Edits to an antibody Fv designed against ribosomal protein uL22

The target is large ribosomal subunit protein uL22 from Mycoplasma mobile.

Target sequence: MESRATVKVQRISARKARLVADLIRYKSANDALSILYNTNKKASALFIKLLNSAVANAINNHGMNNEKLVVEKVLVNEGPTLKRFQPRSQGRAYSIFKRTSHLEIVLKEK

Starting Fv, numbered sequentially along each chain: VH: DVQLQESGPSLVKPSQTLSLTCSVTGDSISSKFWSWIRKFPGNRLEYMGYVSSKGNAVYNPSLKSRISITRDTSKNQYYLDLNSVTTEDTATYYCANYAQAYWGQGTLVTVSA VL: DIVLTQSPATLSVTPGNSVSLSCRASQSLTFLVHWYQQKSHESPRLLIKFTDTLASGIPSRFSGSGSGTDFTLSINSVETEDFGMYFCQQVFRQNRTFGGGTKLEIK

This is the structural model for those sequences.
């Protein structure tokens, strides 16, 4: 029995997200949350929200024991690259590309 | 759309078993988790336990020797049995889904001689 | 067991004013706290789930905040229908203990 949470098209590169994902994989949910709060990275805030969503789902929908939850999977997949235009003086703009990622956490009761 | 309703006796004598039924409409109980909660005189709430989608129950440790929560999926009902009651078990008993978003009306059970 | 201490026990407020209700836990709950309202002769009503998520059908004047051991329910511009009892509950452990409640009454 698993609990999962997914969020798509997050403004973070897959490479940067994977660095944080590796810190929490296979940790207890409580230890993972502590790691994320003490990690000063943009991706940490994204994974905190995602982890909390997975924990809430585990408790409410699956009746899982919060103290037994383990981060079984942390999936980071590349999302679409978003195109933005940066204004310049003289009335011209140029393209800036923003990478995105799809993030998923899967919890299991050990 | 999900509705829960408690039924059972309003008066139980000490040392007897308090037995309550929760009837659920608007959803099947077989795939979900279902709870019993009680409120004592003086506005104190106590979570009593739940029955899981597989029929296993988890109980409040203070009640575990006296409590049974069971279900009958064919009747779409689940049950509370509390053994060896005393006057301290006088309370309003509620059934609720596990997320505690849907509650029954509550039924007052008085334990007295 | 995890003990939840709610304060104040009674809070008097004039309708239109805002209030905050406190729930303090004997150990960290991370974010796993629910809030309920119970009016006389009614069943408890889920207001806030998981610290800060508004339950379905609950007016936006209710909000929740906190983490760890300290949690707050806020009611912006109290209305006359808001008077009654308020309870916090931890869902950190399977034995989901409740706080002792705060009575919100008209000043």
């Amino acid at each position: 029995m698993e609990s999962r949470a997914t969020v798509k098209v997050q403004r973070i590169s897959a490479r940067k997200a994977r660095l944080v994902a590796d810190l929490i994989r296979y940790k207890s949910a409580n230890d993972a949350l502590s790691i994320l709060y003490n990690t000063n990275k943009k991706a940490s805030a994204l994974f905190i929200k995602l982890l909390n969503s997975a924990v809430a789902n585990a408790i409410n929908n699956h009746g899982m024991n919060n103290e037994k939850l383990v981060v079984e999977k942390v999936l980071v997949n590349e999302g679409p690259t978003l195109k933005r235009f940066q204004p310049r003086s003289q009335g011209r703009a140029y393209s800036i590309f923003k990478r995105t990622s799809h993030l998923e956490i899967v919890l299991k009761e050990k | 759309d999900v509705q829960l309703q408690e039924s059972g006796p309003s008066l139980v004598k000490p040392s007897q078993t308090l037995s309550l039924t929760c009837s659920v409409t608007g959803d099947s109980i077989s795939s979900k988790f279902w709870s019993w909660i009680r409120k004592f005189p003086g506005n104190r709430l106590e979570y009593m336990g739940y029955v899981s989608s597989k029929g296993n129950a988890v109980y409040n440790p203070s009640l575990k020797s006296r409590i049974s929560i069971t279900r009958d999926t064919s009747k779409n009902q689940y049950y509370l049995d509390l053994n060896s009651v005393t006057t301290e078990d006088t309370a309003t008993y509620y059934c609720a889904n596990y997320a505690q978003a849907y509650w029954g009306q509550g039924t007052l059970v008085t334990v007295s001689a | 067991d995890i003990v939840l201490t709610q304060s104040p026990a009674t809070l008097s407020v004039t309708p239109g004013n805002s209030v905050s209700l406190s729930c303090r836990a004997s150990q960290s709950l991370t974010f796993l706290v629910h809030w309920y309202q119970q009016k006389s002769h009614e069943s408890p009503r889920l207001l806030i789930k998981f610290t800060d998520t508004l339950a379905s059908g609950i007016p936006s004047r209710f909000s929740g905040s906190g983490s760890g051991t300290d949690f707050t329910l806020s009611i912006n511009s109290v209305e006359t229908e808001d008077f009654g009892m308020y309870f916090c509950q931890q869902v950190f452990r399977q034995n989901r203990t409740f706080g002792g409640g705060t009575k919100l009454e008209i000043k």

All structures and outcomes described here come from computation, and none has been measured in the laboratory.

The first trial changes light-chain Phe50 to Leu and light-chain Arg93 to Leu. The variant is expected to be a much weaker binder than the starting design. In that design, Phe50 in CDR-L2 lies against the target's helical Ala56 and Asn60, and Arg93 in CDR-L3 forms a salt bridge with target Glu67. The leucines remove both a ring and a charge, but the variant cannot be placed reliably on the target, and their effects cannot be separated.

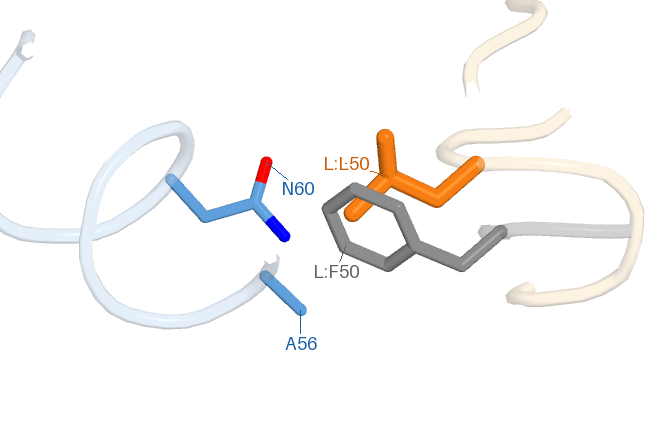
Light-chain Phe50 to Leu near target Ala56 and Asn60, with the old side chain gray, the new one orange and target residues blue. Throughout, dashed lines are the polar contacts of just the one model drawn; a bond that most other predictions lack is treated as absent in the text.

The second trial combines heavy-chain Tyr50 to Trp with light-chain Phe50 to Gly, and is predicted to be severely damaging. Tyr50, in CDR-H2, only grazes target Gly63 beforehand. Trp adds bulk there, while Gly leaves no side chain to cover Ala56 and Asn60. No dependable binding geometry emerges to show which matters more.

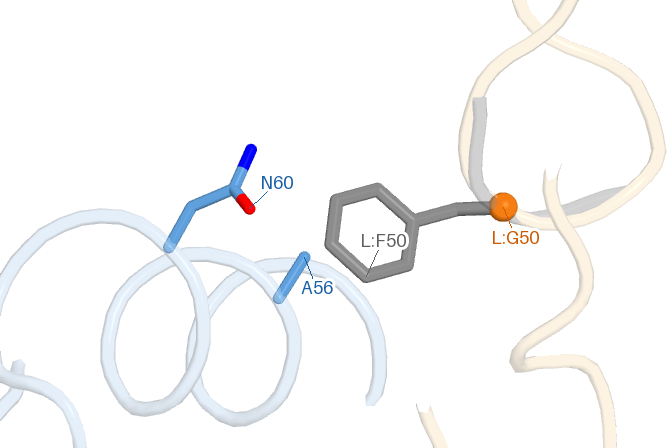
Light-chain Phe50 to Gly near target Ala56 and Asn60, with the variant overlaid on the earlier pose.

The third trial changes only light-chain Phe50 to Ile. A much weaker binder is expected, and its placement is again uncertain. Because Ile is also hydrophobic, the result suggests that shape matters here: a flat ring may cover the small Ala56 and neighbouring Asn60 in a way that a branched side chain cannot.

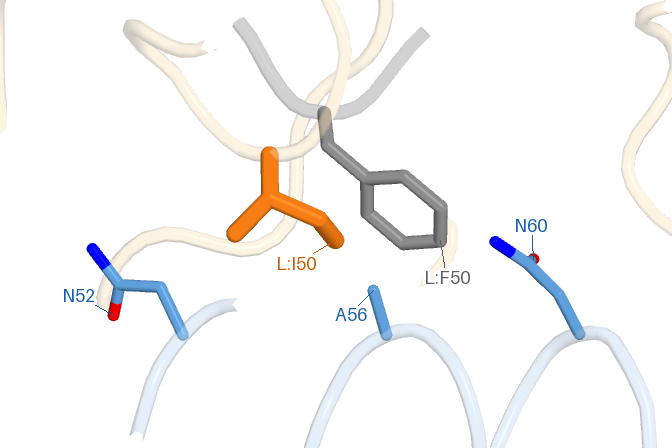
Light-chain Phe50 to Ile near target Asn52, Ala56 and Asn60.

In the fourth trial, light-chain Arg96 to Phe is predicted to be highly damaging. This CDR-L3 arginine makes only marginal contact with target Ile59 and Asn60, yet without it the model finds no convincing complex. Those contacts do not explain so large a loss, although Arg96 might support the surrounding loops.

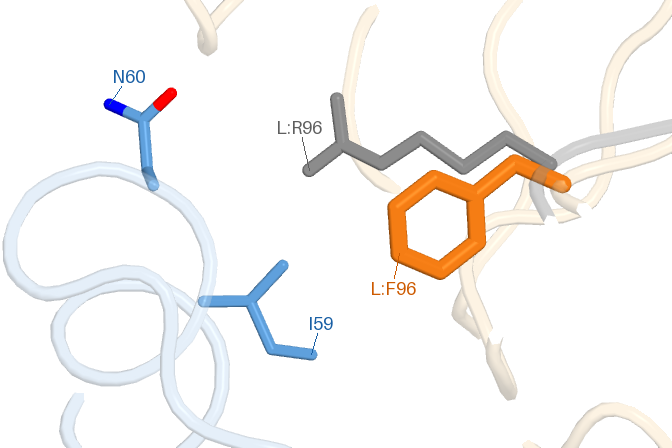
Light-chain Arg96 to Phe near target Ile59 and Asn60.

The fifth trial pairs light-chain Gln94 to Glu with light-chain Arg96 to Phe, and this variant too is expected to bind far more weakly. Gln94, in CDR-L3, originally rests against Asn65 in a target loop, and Glu keeps its shape while adding a negative charge. The new contacts cannot be established. Since Phe96 is harmful alone, little is learned about Glu94.

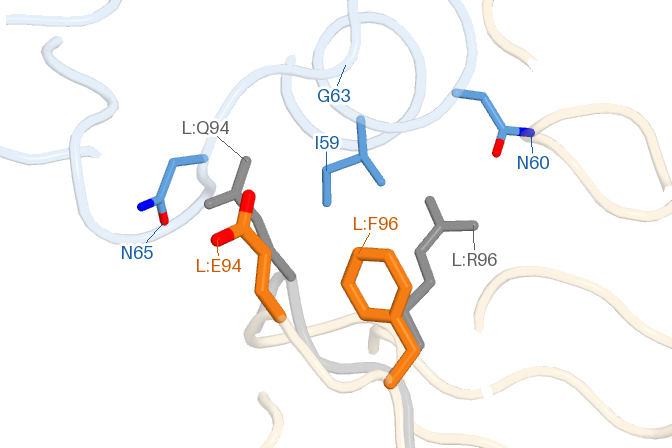
Light-chain Gln94 to Glu and Arg96 to Phe near target Ile59, Asn60, Gly63 and Asn65, with the variant overlaid on the earlier pose.

The sixth trial makes heavy-chain Tyr98 to Leu and light-chain Arg93 to Glu. The pair is predicted to be very damaging. Tyr98 in CDR-H3 lies against target Asn60 and Gly63, whereas Leu only brushes Asn60. Glu93 loses the salt bridge and has no consistent target contact, possibly because Glu67 repels it. Elsewhere, heavy-chain Tyr50 gains a hydrogen bond to the Gly63 backbone, heavy-chain Ala99 meets Asn60 and light-chain Val91 meets Ile59, but these gains evidently do not compensate.

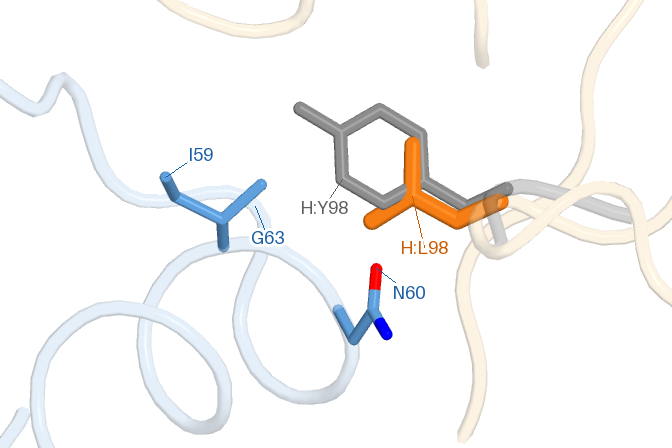
Heavy-chain Tyr98 to Leu near target Ile59, Asn60 and Gly63.

The seventh trial, heavy-chain Phe33 to Tyr with light-chain Phe31 to Pro, is expected to give a far weaker binder. Beforehand, Phe33 in CDR-H1 contacts target His62 and Gly63, and Phe31 in CDR-L1 covers target Asn52 and Val55. Pro removes an aromatic face and constrains the backbone, while Tyr adds a hydroxyl that needs room. Either could contribute, and the variant's position on the target is unresolved.

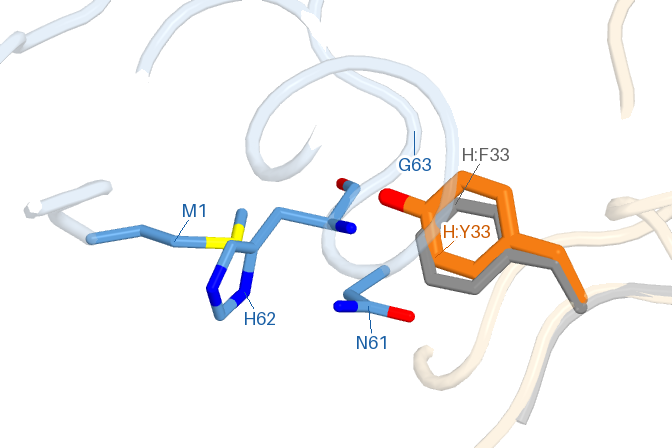
Heavy-chain Phe33 to Tyr near target Met1, Asn61, His62 and Gly63, with the variant overlaid on the earlier pose.

The eighth trial changes heavy-chain Tyr50 to Ala, which is predicted to be advantageous. The faint contact with target Gly63 disappears, and heavy-chain Ala99 now sits against target Asn60. A small resettling of CDR-H3 may be responsible, though the contacts offer no fuller explanation. Ala50 is carried forward in the best design so far.

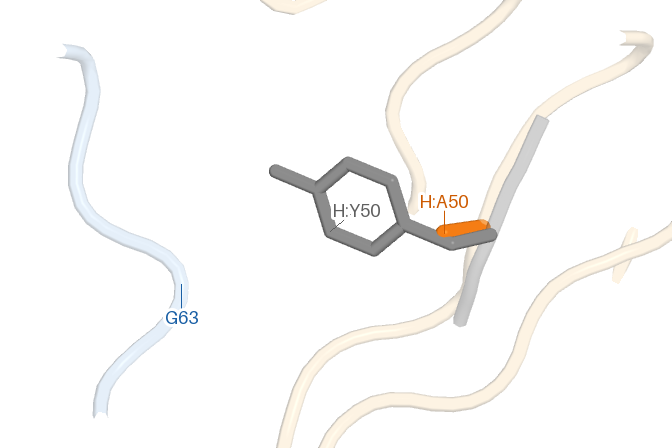
Heavy-chain Tyr50 to Ala near target Gly63.

The ninth trial adds heavy-chain Phe33 to Ile and heavy-chain Tyr98 to His. The result is expected to be a stronger binder than the best design so far. Ile33 touches target His62 and Gly63 more lightly than Phe did. Tyr98 by now contacts only Gly63, whereas His98 lies against Asn60 and hydrogen bonds to the Ile59 backbone. A compact ring with a hydrogen-bond donor plausibly suits this end of the target helix, but neither edit is tested alone. Both are kept.

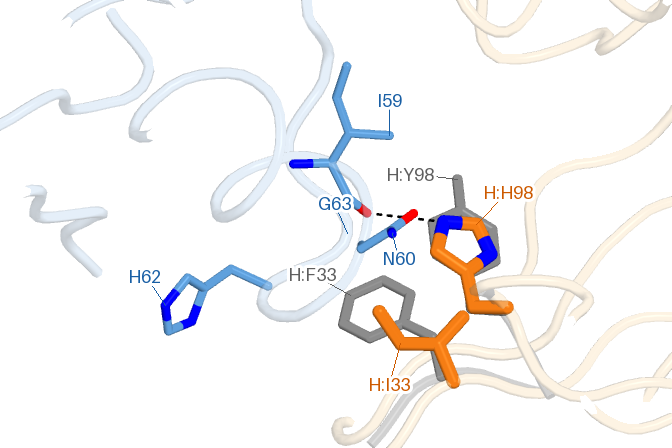
Heavy-chain Tyr98 to His and Phe33 to Ile near target Ile59, Asn60, His62 and Gly63.

In the tenth trial, light-chain Phe50 to Met and light-chain Phe92 to Ser are together predicted to be strongly damaging. Met50 retains contact with target Ala56 but loses Asn60. In CDR-L3, Phe92 lies against target Asn30 and Glu67 and makes a backbone hydrogen bond to Asn66; Ser keeps only a hydrogen bond to Asn66. The bond from heavy-chain His98 to Ile59 also goes. Removing both rings probably leaves the interface less well filled.

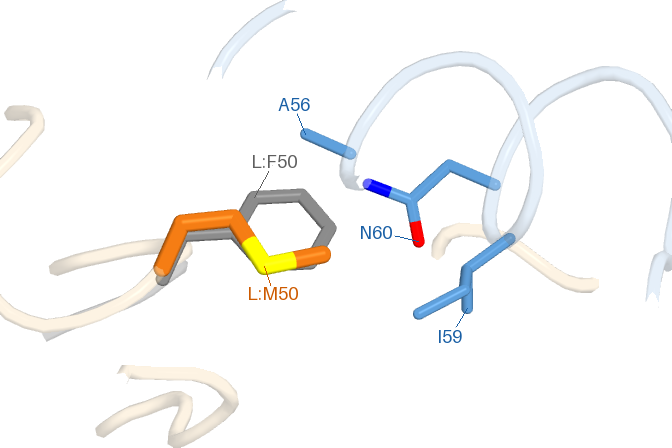
Light-chain Phe50 to Met near target Ala56, Ile59 and Asn60.

The eleventh trial changes light-chain Phe92 to Tyr and is predicted to be tolerated, with essentially no change. Tyr preserves the Glu67 contact and the backbone bond to Asn66, and hydrogen bonds to Asn30 where Phe simply rested against it. The new bond may only repay the cost of taking these polar groups out of water. Phe92 stays.

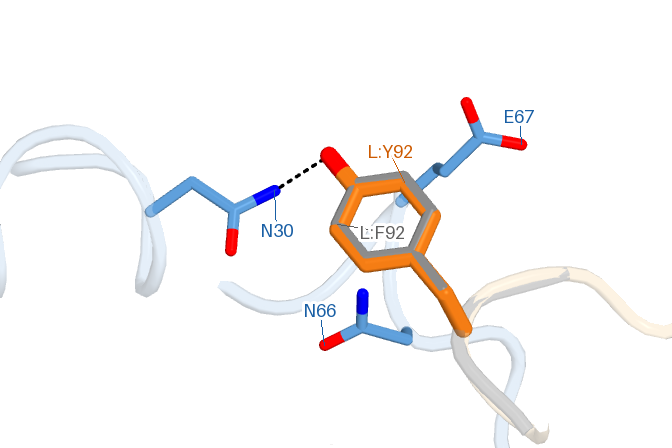
Light-chain Phe92 to Tyr near target Asn30, Asn66 and Glu67.

The twelfth trial joins light-chain Leu32 to Ile with light-chain Phe50 to Trp. A much weaker binder is expected. Leu32, in CDR-L1, normally nestles against target Val55, Ile59 and Asn66, next to the patch that Phe50 covers. Ile branches closer to the backbone and Trp is a larger ring, so either might disturb a close fit, but there is no trustworthy model of the complex to check.

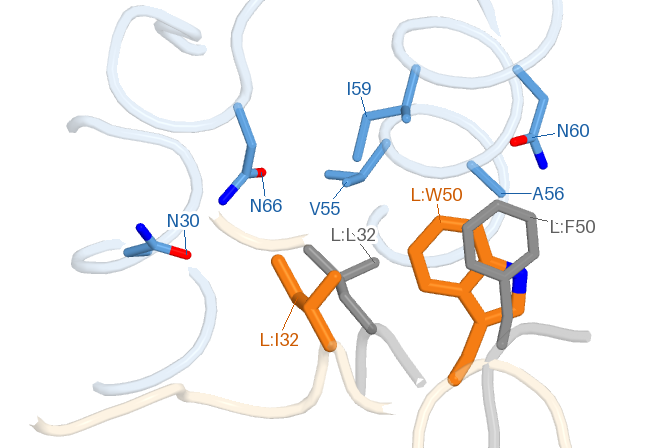
Light-chain Leu32 to Ile and Phe50 to Trp near target Asn30, Val55, Ala56, Ile59, Asn60 and Asn66.

The thirteenth trial returns heavy-chain Ala50 to Tyr and changes light-chain Arg93 to Thr. This combination is predicted to be advantageous. Where Ala made no regular contact, Tyr50 now lies against target Gly63 and hydrogen bonds to its backbone, and heavy-chain Ile33 sits more firmly against His62. Thr93 gives up the salt bridge and only skims Glu67, so that bridge appears dispensable here. The value of Tyr50 may depend on its neighbours, which have changed since the eighth trial, although its share of the gain is not isolated. Both edits enter the best design so far.

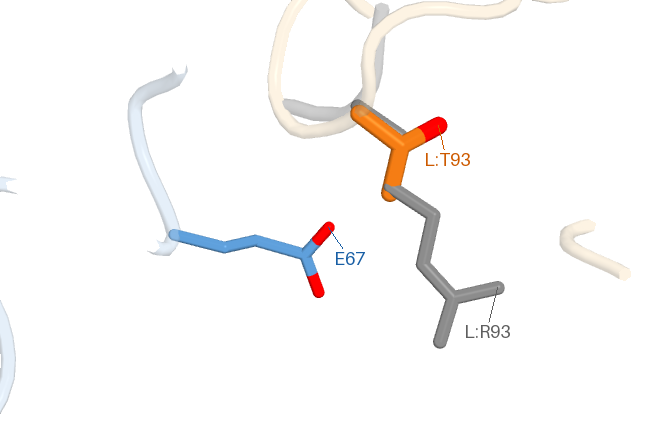
Light-chain Arg93 to Thr near target Glu67.

The fourteenth trial, heavy-chain His98 to Phe with light-chain Arg96 to Met, is expected to yield a far weaker binder. Phe98 cannot make the hydrogen bond to target Ile59, and contacts Gly63 in place of Asn60. Met96 loses the arginine's slight touch on Ile59. Heavy-chain Ile33 also loses its hold on His62, while light-chain Gln94 gains a hydrogen bond to Asn65. The missing His98 bond is a plausible cause, but so is the removal of Arg96, given the fourth trial.

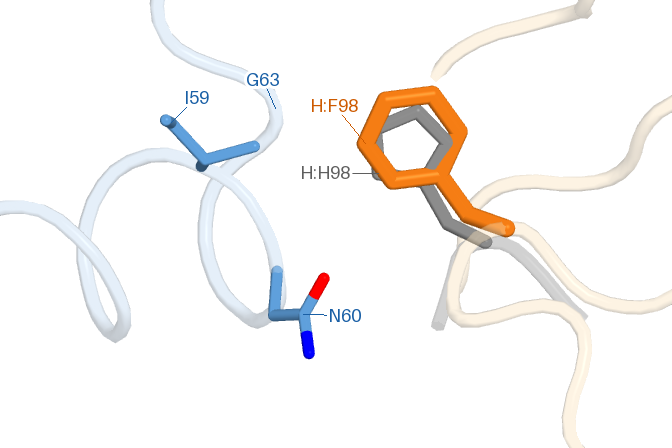
Heavy-chain His98 to Phe near target Ile59, Asn60 and Gly63.

In the fifteenth trial, heavy-chain Tyr50 to Arg is predicted to be tolerated, without a clear gain or loss. Arg keeps the hydrogen bond to the target Gly63 backbone but lacks the ring's close contact, and light-chain Gln94 gains a hydrogen bond to Asn65. Either long donor seems able to serve in this setting. Tyr50 is retained.

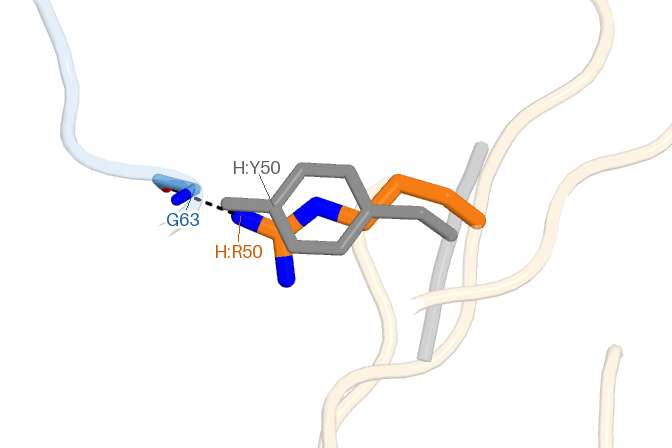
Heavy-chain Tyr50 to Arg near target Gly63.

The best design overall is that of the thirteenth trial. It differs from the start by heavy-chain Phe33 to Ile, heavy-chain Tyr98 to His and light-chain Arg93 to Thr, and is expected to be a much stronger binder, with a confidently modelled interface.

Final sequence: VH: DVQLQESGPSLVKPSQTLSLTCSVTGDSISSKIWSWIRKFPGNRLEYMGYVSSKGNAVYNPSLKSRISITRDTSKNQYYLDLNSVTTEDTATYYCANHAQAYWGQGTLVTVSA VL: DIVLTQSPATLSVTPGNSVSLSCRASQSLTFLVHWYQQKSHESPRLLIKFTDTLASGIPSRFSGSGSGTDFTLSINSVETEDFGMYFCQQVFTQNRTFGGGTKLEIK

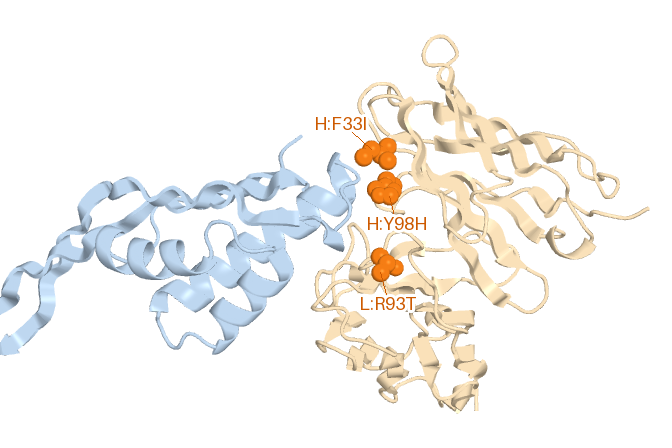
The whole final complex, with the target pale blue, the binder pale orange and side chains that differ from the start as orange spheres.

Against this target, the predictions favor hydrophobic light-chain side chains along the helix from Asn52 to Asn60: Phe31 over Asn52 and Val55, Leu32 against Val55 and Ile59, and Phe50 over Ala56 and Asn60. Of these, only Phe50 is tested by a lone edit. They also favor a ring, Phe or Tyr, at light-chain position 92 beside target Asn30 and Glu67. From the heavy chain they favor hydrogen-bond donors that reach the target backbone, namely His98 for Ile59 and, in the final setting, Tyr or Arg at position 50 for Gly63, with Ile33 beside His62.

A salt bridge to target Glu67 appears unnecessary, as neutral Thr serves at light-chain position 93, though an acidic residue there is suspect. The predictions argue against replacing light-chain Phe50 or Arg96, despite the latter's minimal contact, and Leu and Phe at heavy-chain position 98 appear only in variants that fare much worse.